# A nanobody against a metal-binding protein, one mutant at a time

The surface this nanobody covers on its target, a metal-binding protein from Pseudomonadota, is assembled from the end of a helix, the loop that follows it, and nearby strands and loops.

Target sequence: MTSRRSLMLGAAAAAALFPALGARATGPAITVHKDPSCGCCDGWVEHLRRAGFQVAVAEGDVQAAKHSLGVPEDLASCHTATVGGYVVEGHVPAHAITRLLAERPTIAGLAVPGMPAGSPGMEGGRPETYAVIAFAPAGRSTFGRYREARPA

Starting nanobody: QVQLVESGGGSVQAGGSLRLSCAASGQTISLLHFGWFRQAPGKEREGVAALFGGNGRTYYADSVKGRFTVSLDNAKNTVYLQMNSLKPEDTALYYCAATKGYLSWSPDDRDKFYWGQGTQVTVSA

Backbone model:
């Protein structure tokens, strides 16, 4: 019979008090350029906030922002965002943005051209499968395919 | 309506540095995005660097990242390519390009660019 086991119980209890300190609620900061009257843009902003992003909205001349940020015209949508040094164009799902920030590929950004039915902010119709496009001066590729907000 | 004139090319030893200049003149220069391209003998012209005017965002080919730096002096309407740690494989004719559209390195988009005449860079072993 060793009392050494009784002395070790106090040390184990102290270690259990640390998990709460690692649970920060703040997600990545994202800046969204949108027209003030854009309803589907607001839906996309809410989608990002529910996913934990810290969204700042910059209302103003969205076309000037797209030009300044180097958004390809044929990939353009109704809003443009920046996050982690990347451009995010259109109704890109939060899942794709999270993957982008985790992988940090050498690209300029992601785009969802147009407003595919069922993409985040475009709910209420029959959803379609759509591509998330990675773009850079070097070229483009499919980053992933999505339906609604989930990988397809 | 836009003219681009490159300068600063020449011969250097491996490990050396050069700074290329691209002077832009003409109309609507404030709306331009710029790129540097190069073409080695017997090879296709390839993108090296891009600079989006307005916000100053830059992009580099993997082969030059960390060695080359593109910058813009708005007061002089001049784009620079600072080339450090040069290697023999950097030997090429270097071109400045500009566009109001997206600065793509794809051959399919190059017909929409303004081009300079090129400046030769030669790197000896």
């Amino acid at each position: 019979m060793t009392s050494r086991r009784s002395l070790m119980l106090g040390a184990a209890a102290a270690a259990a008090l640390f998990p709460a300190l690692g649970a920060r609620a703040t997600g990545p900061a994202i800046t969204v350029h949108k027209d003030p009257s854009c309803g589907c843009c607001d839906g996309w902003v809410e989608h990002l906030r529910r996913a934990g992003f810290q969204v700042a909205v910059a209302e103003g001349d969205v076309q000037a922002a797209k030009h300044s940020l180097g958004v390809p015209e044929d990939l353009a949508s109704c809003h443009t965002a920046t996050v982690g040094g990347y451009v995010v164009e259109g109704h890109v799902p939060a899942h794709a943005i999270t993957r982008l920030l985790a992988e940090r590929p050498t690209i300029a950004g992601l785009a969802v051209p147009g407003m595919p039915a069922g993409s985040p902010g475009m709910e209420g119709g029959r959803p379609e499968t759509y591509a998330v496009i990675a773009f850079a001066p070097a070229g483009r590729s499919t980053f992933g395919r999505y339906r609604e907000a989930r990988p397809a | 309506q836009v003219q681009l004139v490159e300068s600063g090319g020449g011969s250097v030893q491996a490990g050396g540095s050069l700074r290329l200049s691209c002077a832009a003149s003409g109309q609507t220069i404030s709306l331009l995005h710029f790129g540097w391209f190069r073409q080695a003998p017997g090879k296709e012209r390839e993108g090296v660097a891009a600079l989006f005017g307005g916000n100053g965002r830059t992009y580099y080919a993997d082969s030059v990242k960390g060695r080359f730096t593109v910058s813009l002096d708005n007061a002089k309407n001049t784009v620079y390519l600072q080339m450090n740690s040069l290697k023999p494989e950097d030997t090429a004719l270097y071109y400045c390009a500009a566009t109001k559209g997206y600065l793509s390195w794809s051959p399919d988009d190059r017909d929409k660019f303004y081009w300079g005449q090129g400046t030769q860079v030669t790197v000896s072993a």

Numbering runs sequentially along each chain, without an antibody scheme. The target's helix supplies His67, Ser68 and Leu69, followed by Gly70 and Pro72. Nearby lie Gly85 and Tyr86, Pro105 to Ala108, and Phe135 to Ala138. Every structure and effect described here is a prediction, with no binding measurements behind it.

All mutations are in the nanobody. Each mutant is made from, and compared with, the parent sequence, meaning the best design up to that point.

## 1. R57S/Y59I/S104P

In CDR2, Arg57 hydrogen-bonds to the backbone of target Gly85, and Tyr59 rests on Ala108 and Pro137. Ser104 in CDR3 grazes Pro137. The mutant scores far below the parent, and no reliable complex emerges. Shortening two contact residues may cost too much, or proline may distort CDR3; the effects cannot be separated.

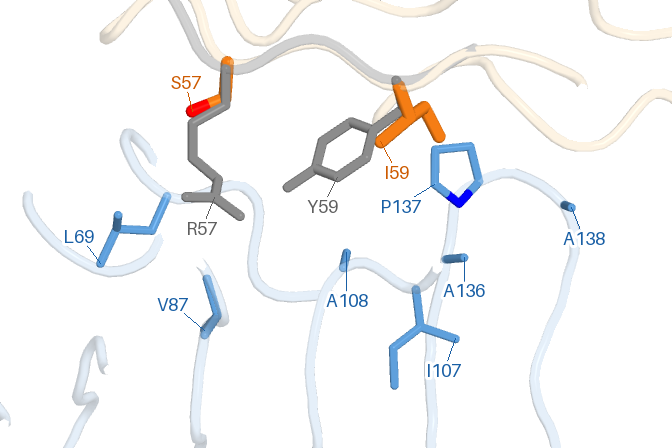
Y59I and R57S overlaid on the parent's pose near target Ile107, Ala108 and Pro137, with old side chains gray, new ones orange and the target blue. Here and below, any dashes link polar atoms that lie close in one sampled model; the discussion ignores those that don't recur across predictions.

## 2. L31I/Y59L/S104E

Leu31 in CDR1 bonds through its backbone to target His67, while Tyr59 and Ser104 both meet Pro137. Changing all three is predicted to be severely damaging. The binding mode becomes uncertain. A charge beside nonpolar Pro137 is one possible cause, though none of these mutations is isolated.

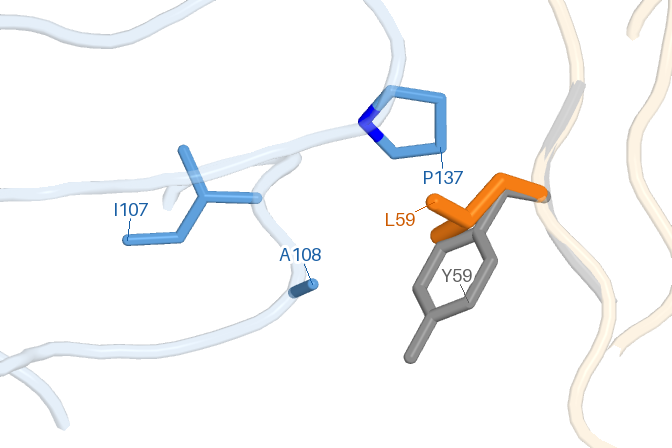
Y59L superimposed on the parent's pose, with target Ile107, Ala108 and Pro137.

## 3. Y102V

Tyr102 in CDR3 lies against target Gly70, Pro72, Phe135, Ala136 and Pro137, and hydrogen-bonds to the Ala136 backbone. With valine, the modelled interaction gets weaker. Val102 only brushes Pro72 and Glu73, and nanobody Ala50 loses its contact with Pro137. Valine is hydrophobic but probably too short to span this patch.

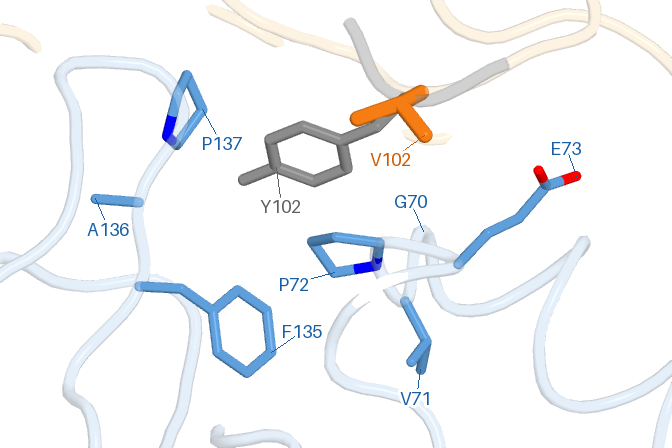
Y102V with target Gly70, Pro72, Glu73 and Phe135 to Pro137.

## 4. H33N

His33 in CDR1 touches target His67 and hydrogen-bonds to its backbone. Asparagine is predicted to be tolerated, scoring about level with the parent, which is retained. Asn33 keeps the bond but gives up the packing. Elsewhere, nanobody Tyr59 gains a bond to the Ile107 backbone and Tyr102 reaches Val71. An amide can apparently replace the ring as a hydrogen-bonding group.

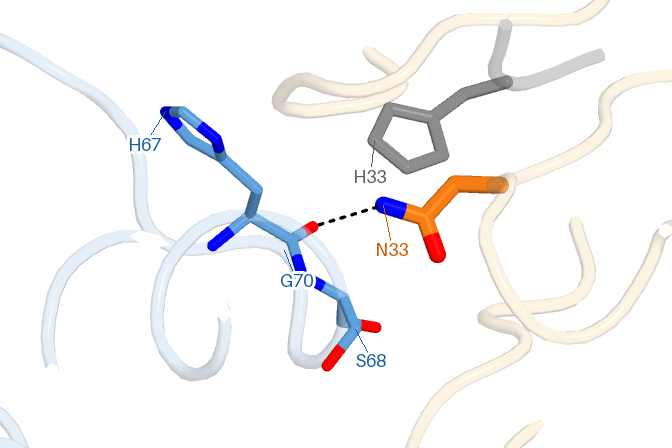
H33N beside target His67, Ser68 and Gly70.

## 5. R57W/Y102M/S106M

Arg57 bonds to target Gly85, Tyr102 covers the patch between Pro72 and Pro137, and Ser106 in CDR3 just reaches Pro137. This mutant underperforms badly in silico and has no dependable pose. Flexible methionine may be a poor substitute for the flat ring at 102, but either other mutation could also be responsible.

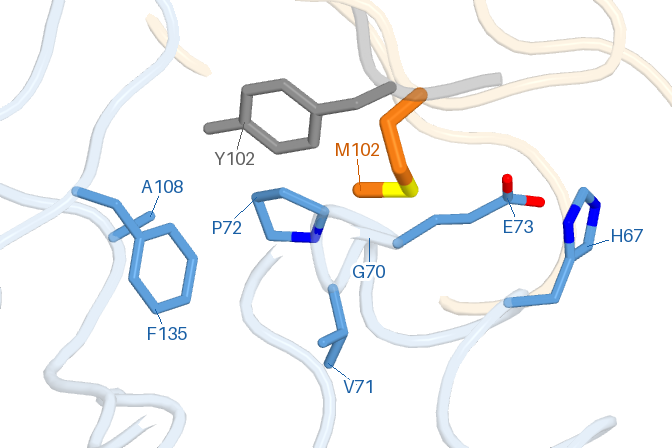
Y102M placed on the parent's pose, near target Gly70, Pro72 and Phe135.

## 6. Y102F

This mutation removes only the hydroxyl of Tyr102, the residue bonded to the backbone of target Ala136. The mutant scores far above the parent and becomes the new parent sequence. Phe102 loses the hydrogen bond, keeps every packing partner and adds Ala108. A buried hydroxyl must repay the cost of leaving water, and in this largely nonpolar patch it may not have done so. Together with Y102V, this suggests that the ring is what matters.

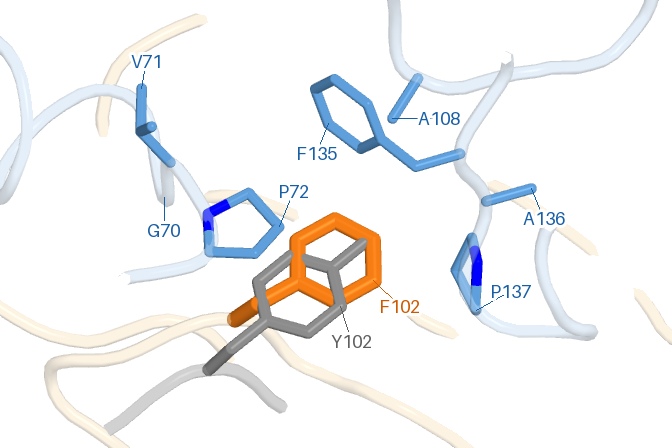
Y102F among target Gly70, Pro72, Ala108 and Phe135 to Pro137.

## 7. A50L/F52I/F102L

In CDR2, Ala50 touches target Pro137, and Phe52 lies on Gly70 and Pro137. Phe102 covers the nonpolar patch they border. The modelled interaction gets much weaker, leaving no trustworthy arrangement of the two proteins. All three replacements are hydrophobic, so shape is the likelier problem: two flat rings disappear while a small residue grows.

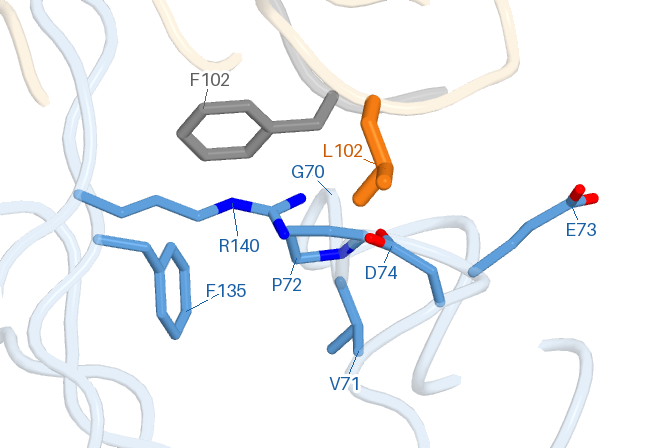
F102L overlaid on the parent's pose, with target Gly70, Pro72 and Phe135.

## 8. F113Y

Phe113 in CDR3 has no lasting contact with the target. Adding a hydroxyl is predicted to be damaging. Tyr113 also stays clear of the target, so the contacts do not explain the loss.

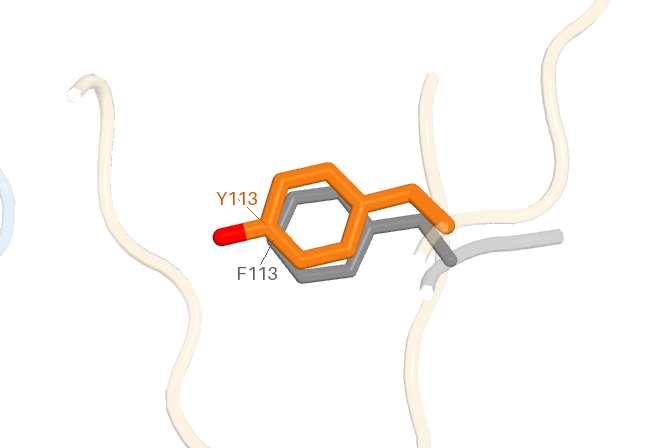
F113Y, with no target residue near enough to draw.

## 9. H33N/Y59V/L103I

In the current parent, His33 bonds to the backbones of target His67, Ser68 and Gly70. Tyr59 rests on Ile107, Ala108 and Pro137, and Leu103 in CDR3 grazes Pro137. The mutant outperforms the parent in silico, and all three mutations are carried forward.

Asn33 keeps just the His67 bond, Val59 touches only Pro137, and Ile103 remains peripheral. Nanobody Phe52 gains Ala108 as Phe102 loses it, Asn55 meets Leu69, and Arg57 trades its Gly85 bond for packing on Tyr86. A smaller residue at 59 may let CDR2 settle differently, although no single mutation can be credited. Tyrosine there is evidently dispensable, so its loss need not explain mutants 1 and 2.

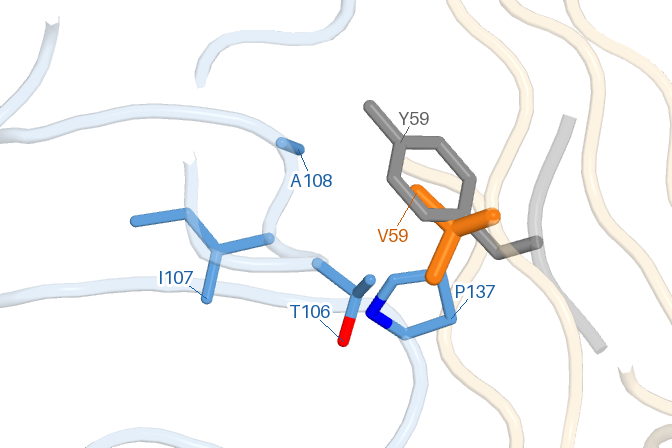
Y59V near target Thr106, Ile107, Ala108 and Pro137.

## 10. L31T

Leu31 now makes no persistent contact with the target. Threonine scores about the same, and the parent stays. Thr31 makes no such contact either, which fits a position with little direct role in this pose.

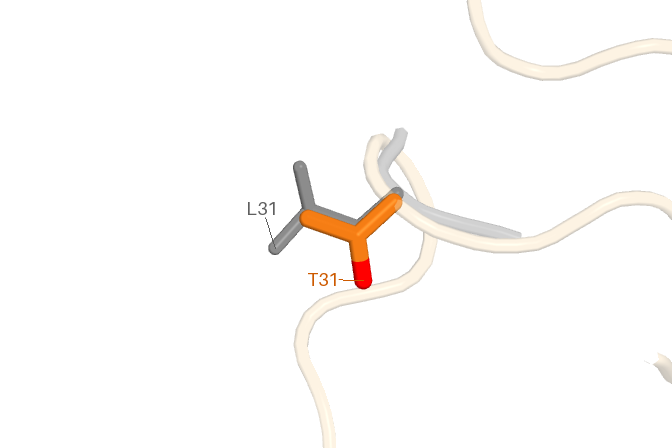
L31T, with no target residue within drawing range.

## 11. N33F/G53R/G101S

Asn33 bonds to the backbone of target His67. Gly53 in CDR2 skims Ser68, and Gly101 in CDR3 skims His67 and Gly70. The combination scores far below the parent, with no convincing docked structure. Phenylalanine cannot supply the side-chain hydrogen bond, and replacing glycines so near the helix may cause crowding. Any of the three could be at fault.

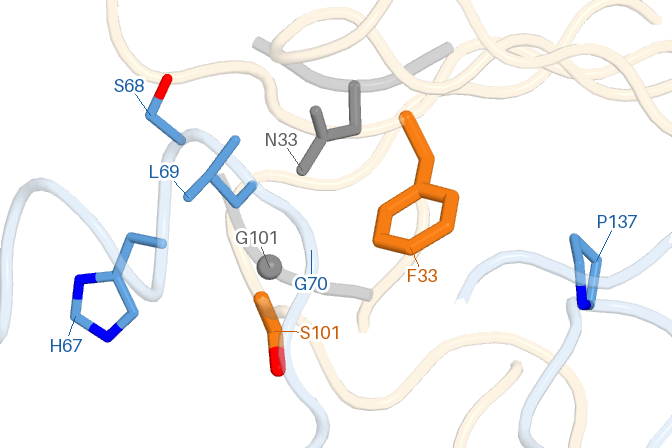
N33F and G101S beside target His67 to Gly70 and Pro137.

## 12. G54Y

Gly54 in CDR2 forms a backbone-to-backbone hydrogen bond with target Ser68. With tyrosine, the modelled interaction gets far weaker. The ring reaches Leu69 and Thr82, but the backbone bond is lost. So are the contact of nanobody Asn55 with Leu69 and the bond from framework Lys65 to target Thr106. Glycine probably allows a close approach, or a backbone conformation, that tyrosine cannot match.

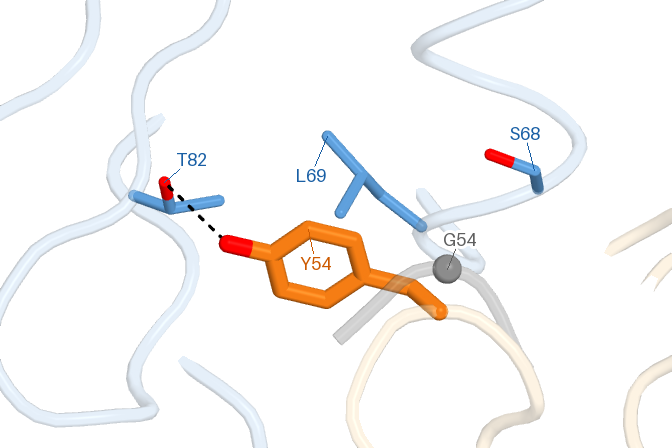
G54Y with target Ser68, Leu69 and Thr82.

## 13. F102R

Phe102 sits against target Gly70, Pro72 and Phe135 to Pro137. Arginine is predicted to be highly damaging, and the complex can no longer be modelled with confidence. Arginine has ample length, but it would bring a charge into a mostly nonpolar site. This agrees with the predicted benefit of removing the tyrosine hydroxyl.

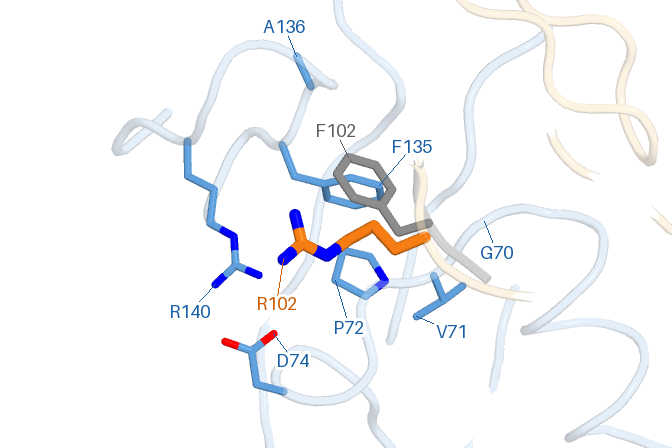
F102R superimposed on the parent's pose, near target Pro72, Asp74, Phe135 and Arg140.

## 14. R57H

Arg57 now lies along target Tyr86, hydrogen-bonds to it, and also bonds to the backbones of Pro105 and Ile107. The histidine mutant underperforms in silico. His57 bonds to the Gly85 and Ile107 backbones and touches Gly85 and Ala108, but loses Tyr86 and Pro105. Nanobody Phe52 also leaves Pro137. Arginine's reach and multiple donors seem better suited to bridging these two target segments.

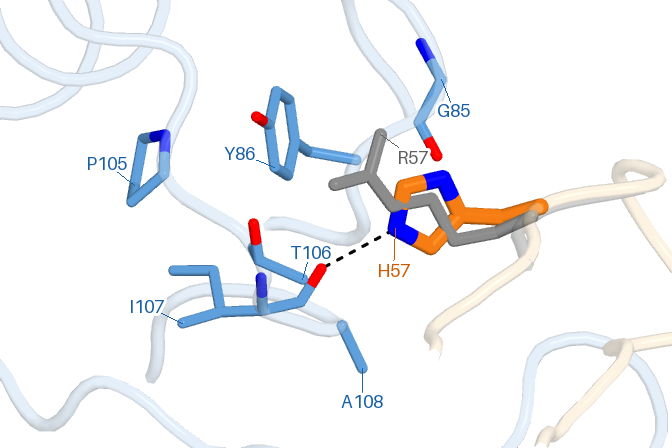
R57H among target Gly85, Tyr86 and Pro105 to Ala108.

## 15. I29V/L31T/T99S

Ile29 and Leu31 in CDR1 and Thr99 in CDR3 all lack stable contacts with the target. Shrinking them together is predicted to be advantageous, and this mutant becomes the parent sequence. Thr31 brushes Ser68, while the other two remain out of contact, which hardly explains the gain. Since L31T alone was neutral, the other mutations or the combination may be adjusting loop shape.

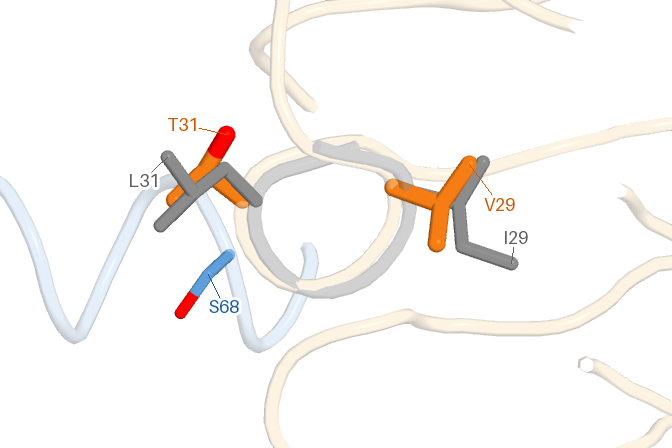
L31T and I29V, with target Ser68.

## 16. F102T/S104G/S106N

Phe102 spans the target from Gly70 and Pro72 to Pro137, which Ser104 and Ser106 touch lightly. The mutant scores far below the parent. Thr102 bonds to the Gly70 backbone and still meets Gly70 and Pro72, but no longer reaches Phe135 to Pro137. Gly104 still grazes Pro137, and Asn106 loses contact. As with valine, lost coverage at 102 is a likely cause, although the serine mutations may contribute.

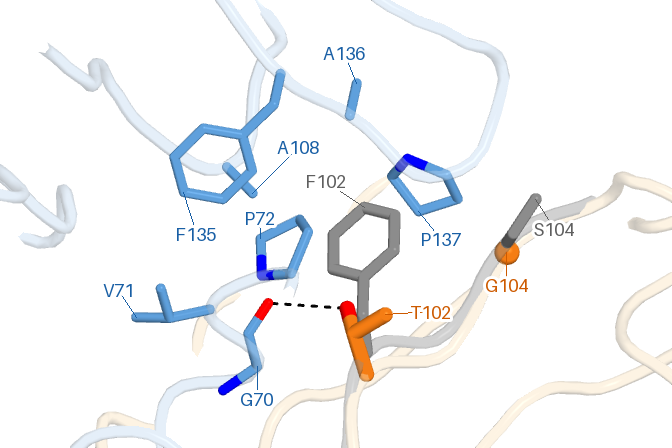
F102T and S104G near target Gly70, Pro72 and Phe135 to Pro137.

## What this target wants from a binder

The best design is mutant 15, which carries I29V/L31T/H33N/Y59V/T99S/Y102F/L103I. It scores far above the starting nanobody, and its interface is predicted with confidence.

Final sequence: QVQLVESGGGSVQAGGSLRLSCAASGQTVSTLNFGWFRQAPGKEREGVAALFGGNGRTVYADSVKGRFTVSLDNAKNTVYLQMNSLKPEDTALYYCAASKGFISWSPDDRDKFYWGQGTQVTVSA

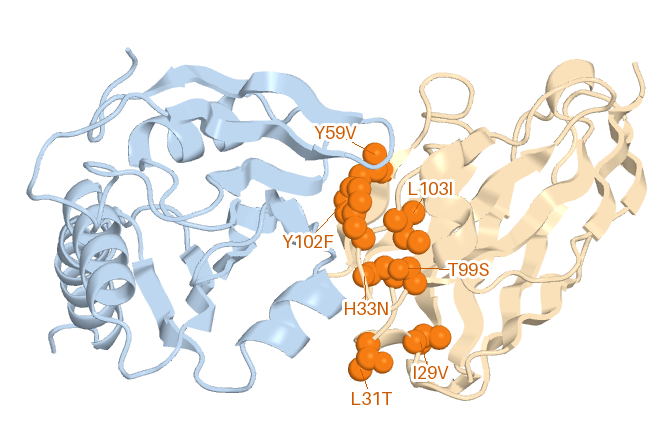
The final complex, with the target pale blue, the nanobody pale orange and side chains that differ from the start as orange spheres.

Above all, the predictions favor a nonpolar aromatic ring at nanobody position 102, covering target Gly70, Pro72 and Phe135 to Pro137. Phenylalanine does best among the residues tried. Nanobody Ala50, Phe52, Val59 and Trp105 complete a hydrophobic cluster around target Pro137, and Trp105 adds a backbone hydrogen bond, though their individual contributions are untested.

Around this cluster, the favored design forms hydrogen bonds, mostly to the target's backbone. Position 33 accepts asparagine or histidine facing target His67, glycine at 54 bonds to Ser68, and a long arginine at 57 links Tyr86 with Pro105 and Ile107. Framework Lys65 adds a bond to target Thr106.

The predictions argue against short or charged side chains at 102, bulk at 54, histidine at 57 and tyrosine at 113. They also caution against simply maximizing contacts: the tyrosine bond at 102 is expendable, new packing at 54 comes with a large predicted loss, and residues that miss the target can still shift the outcome.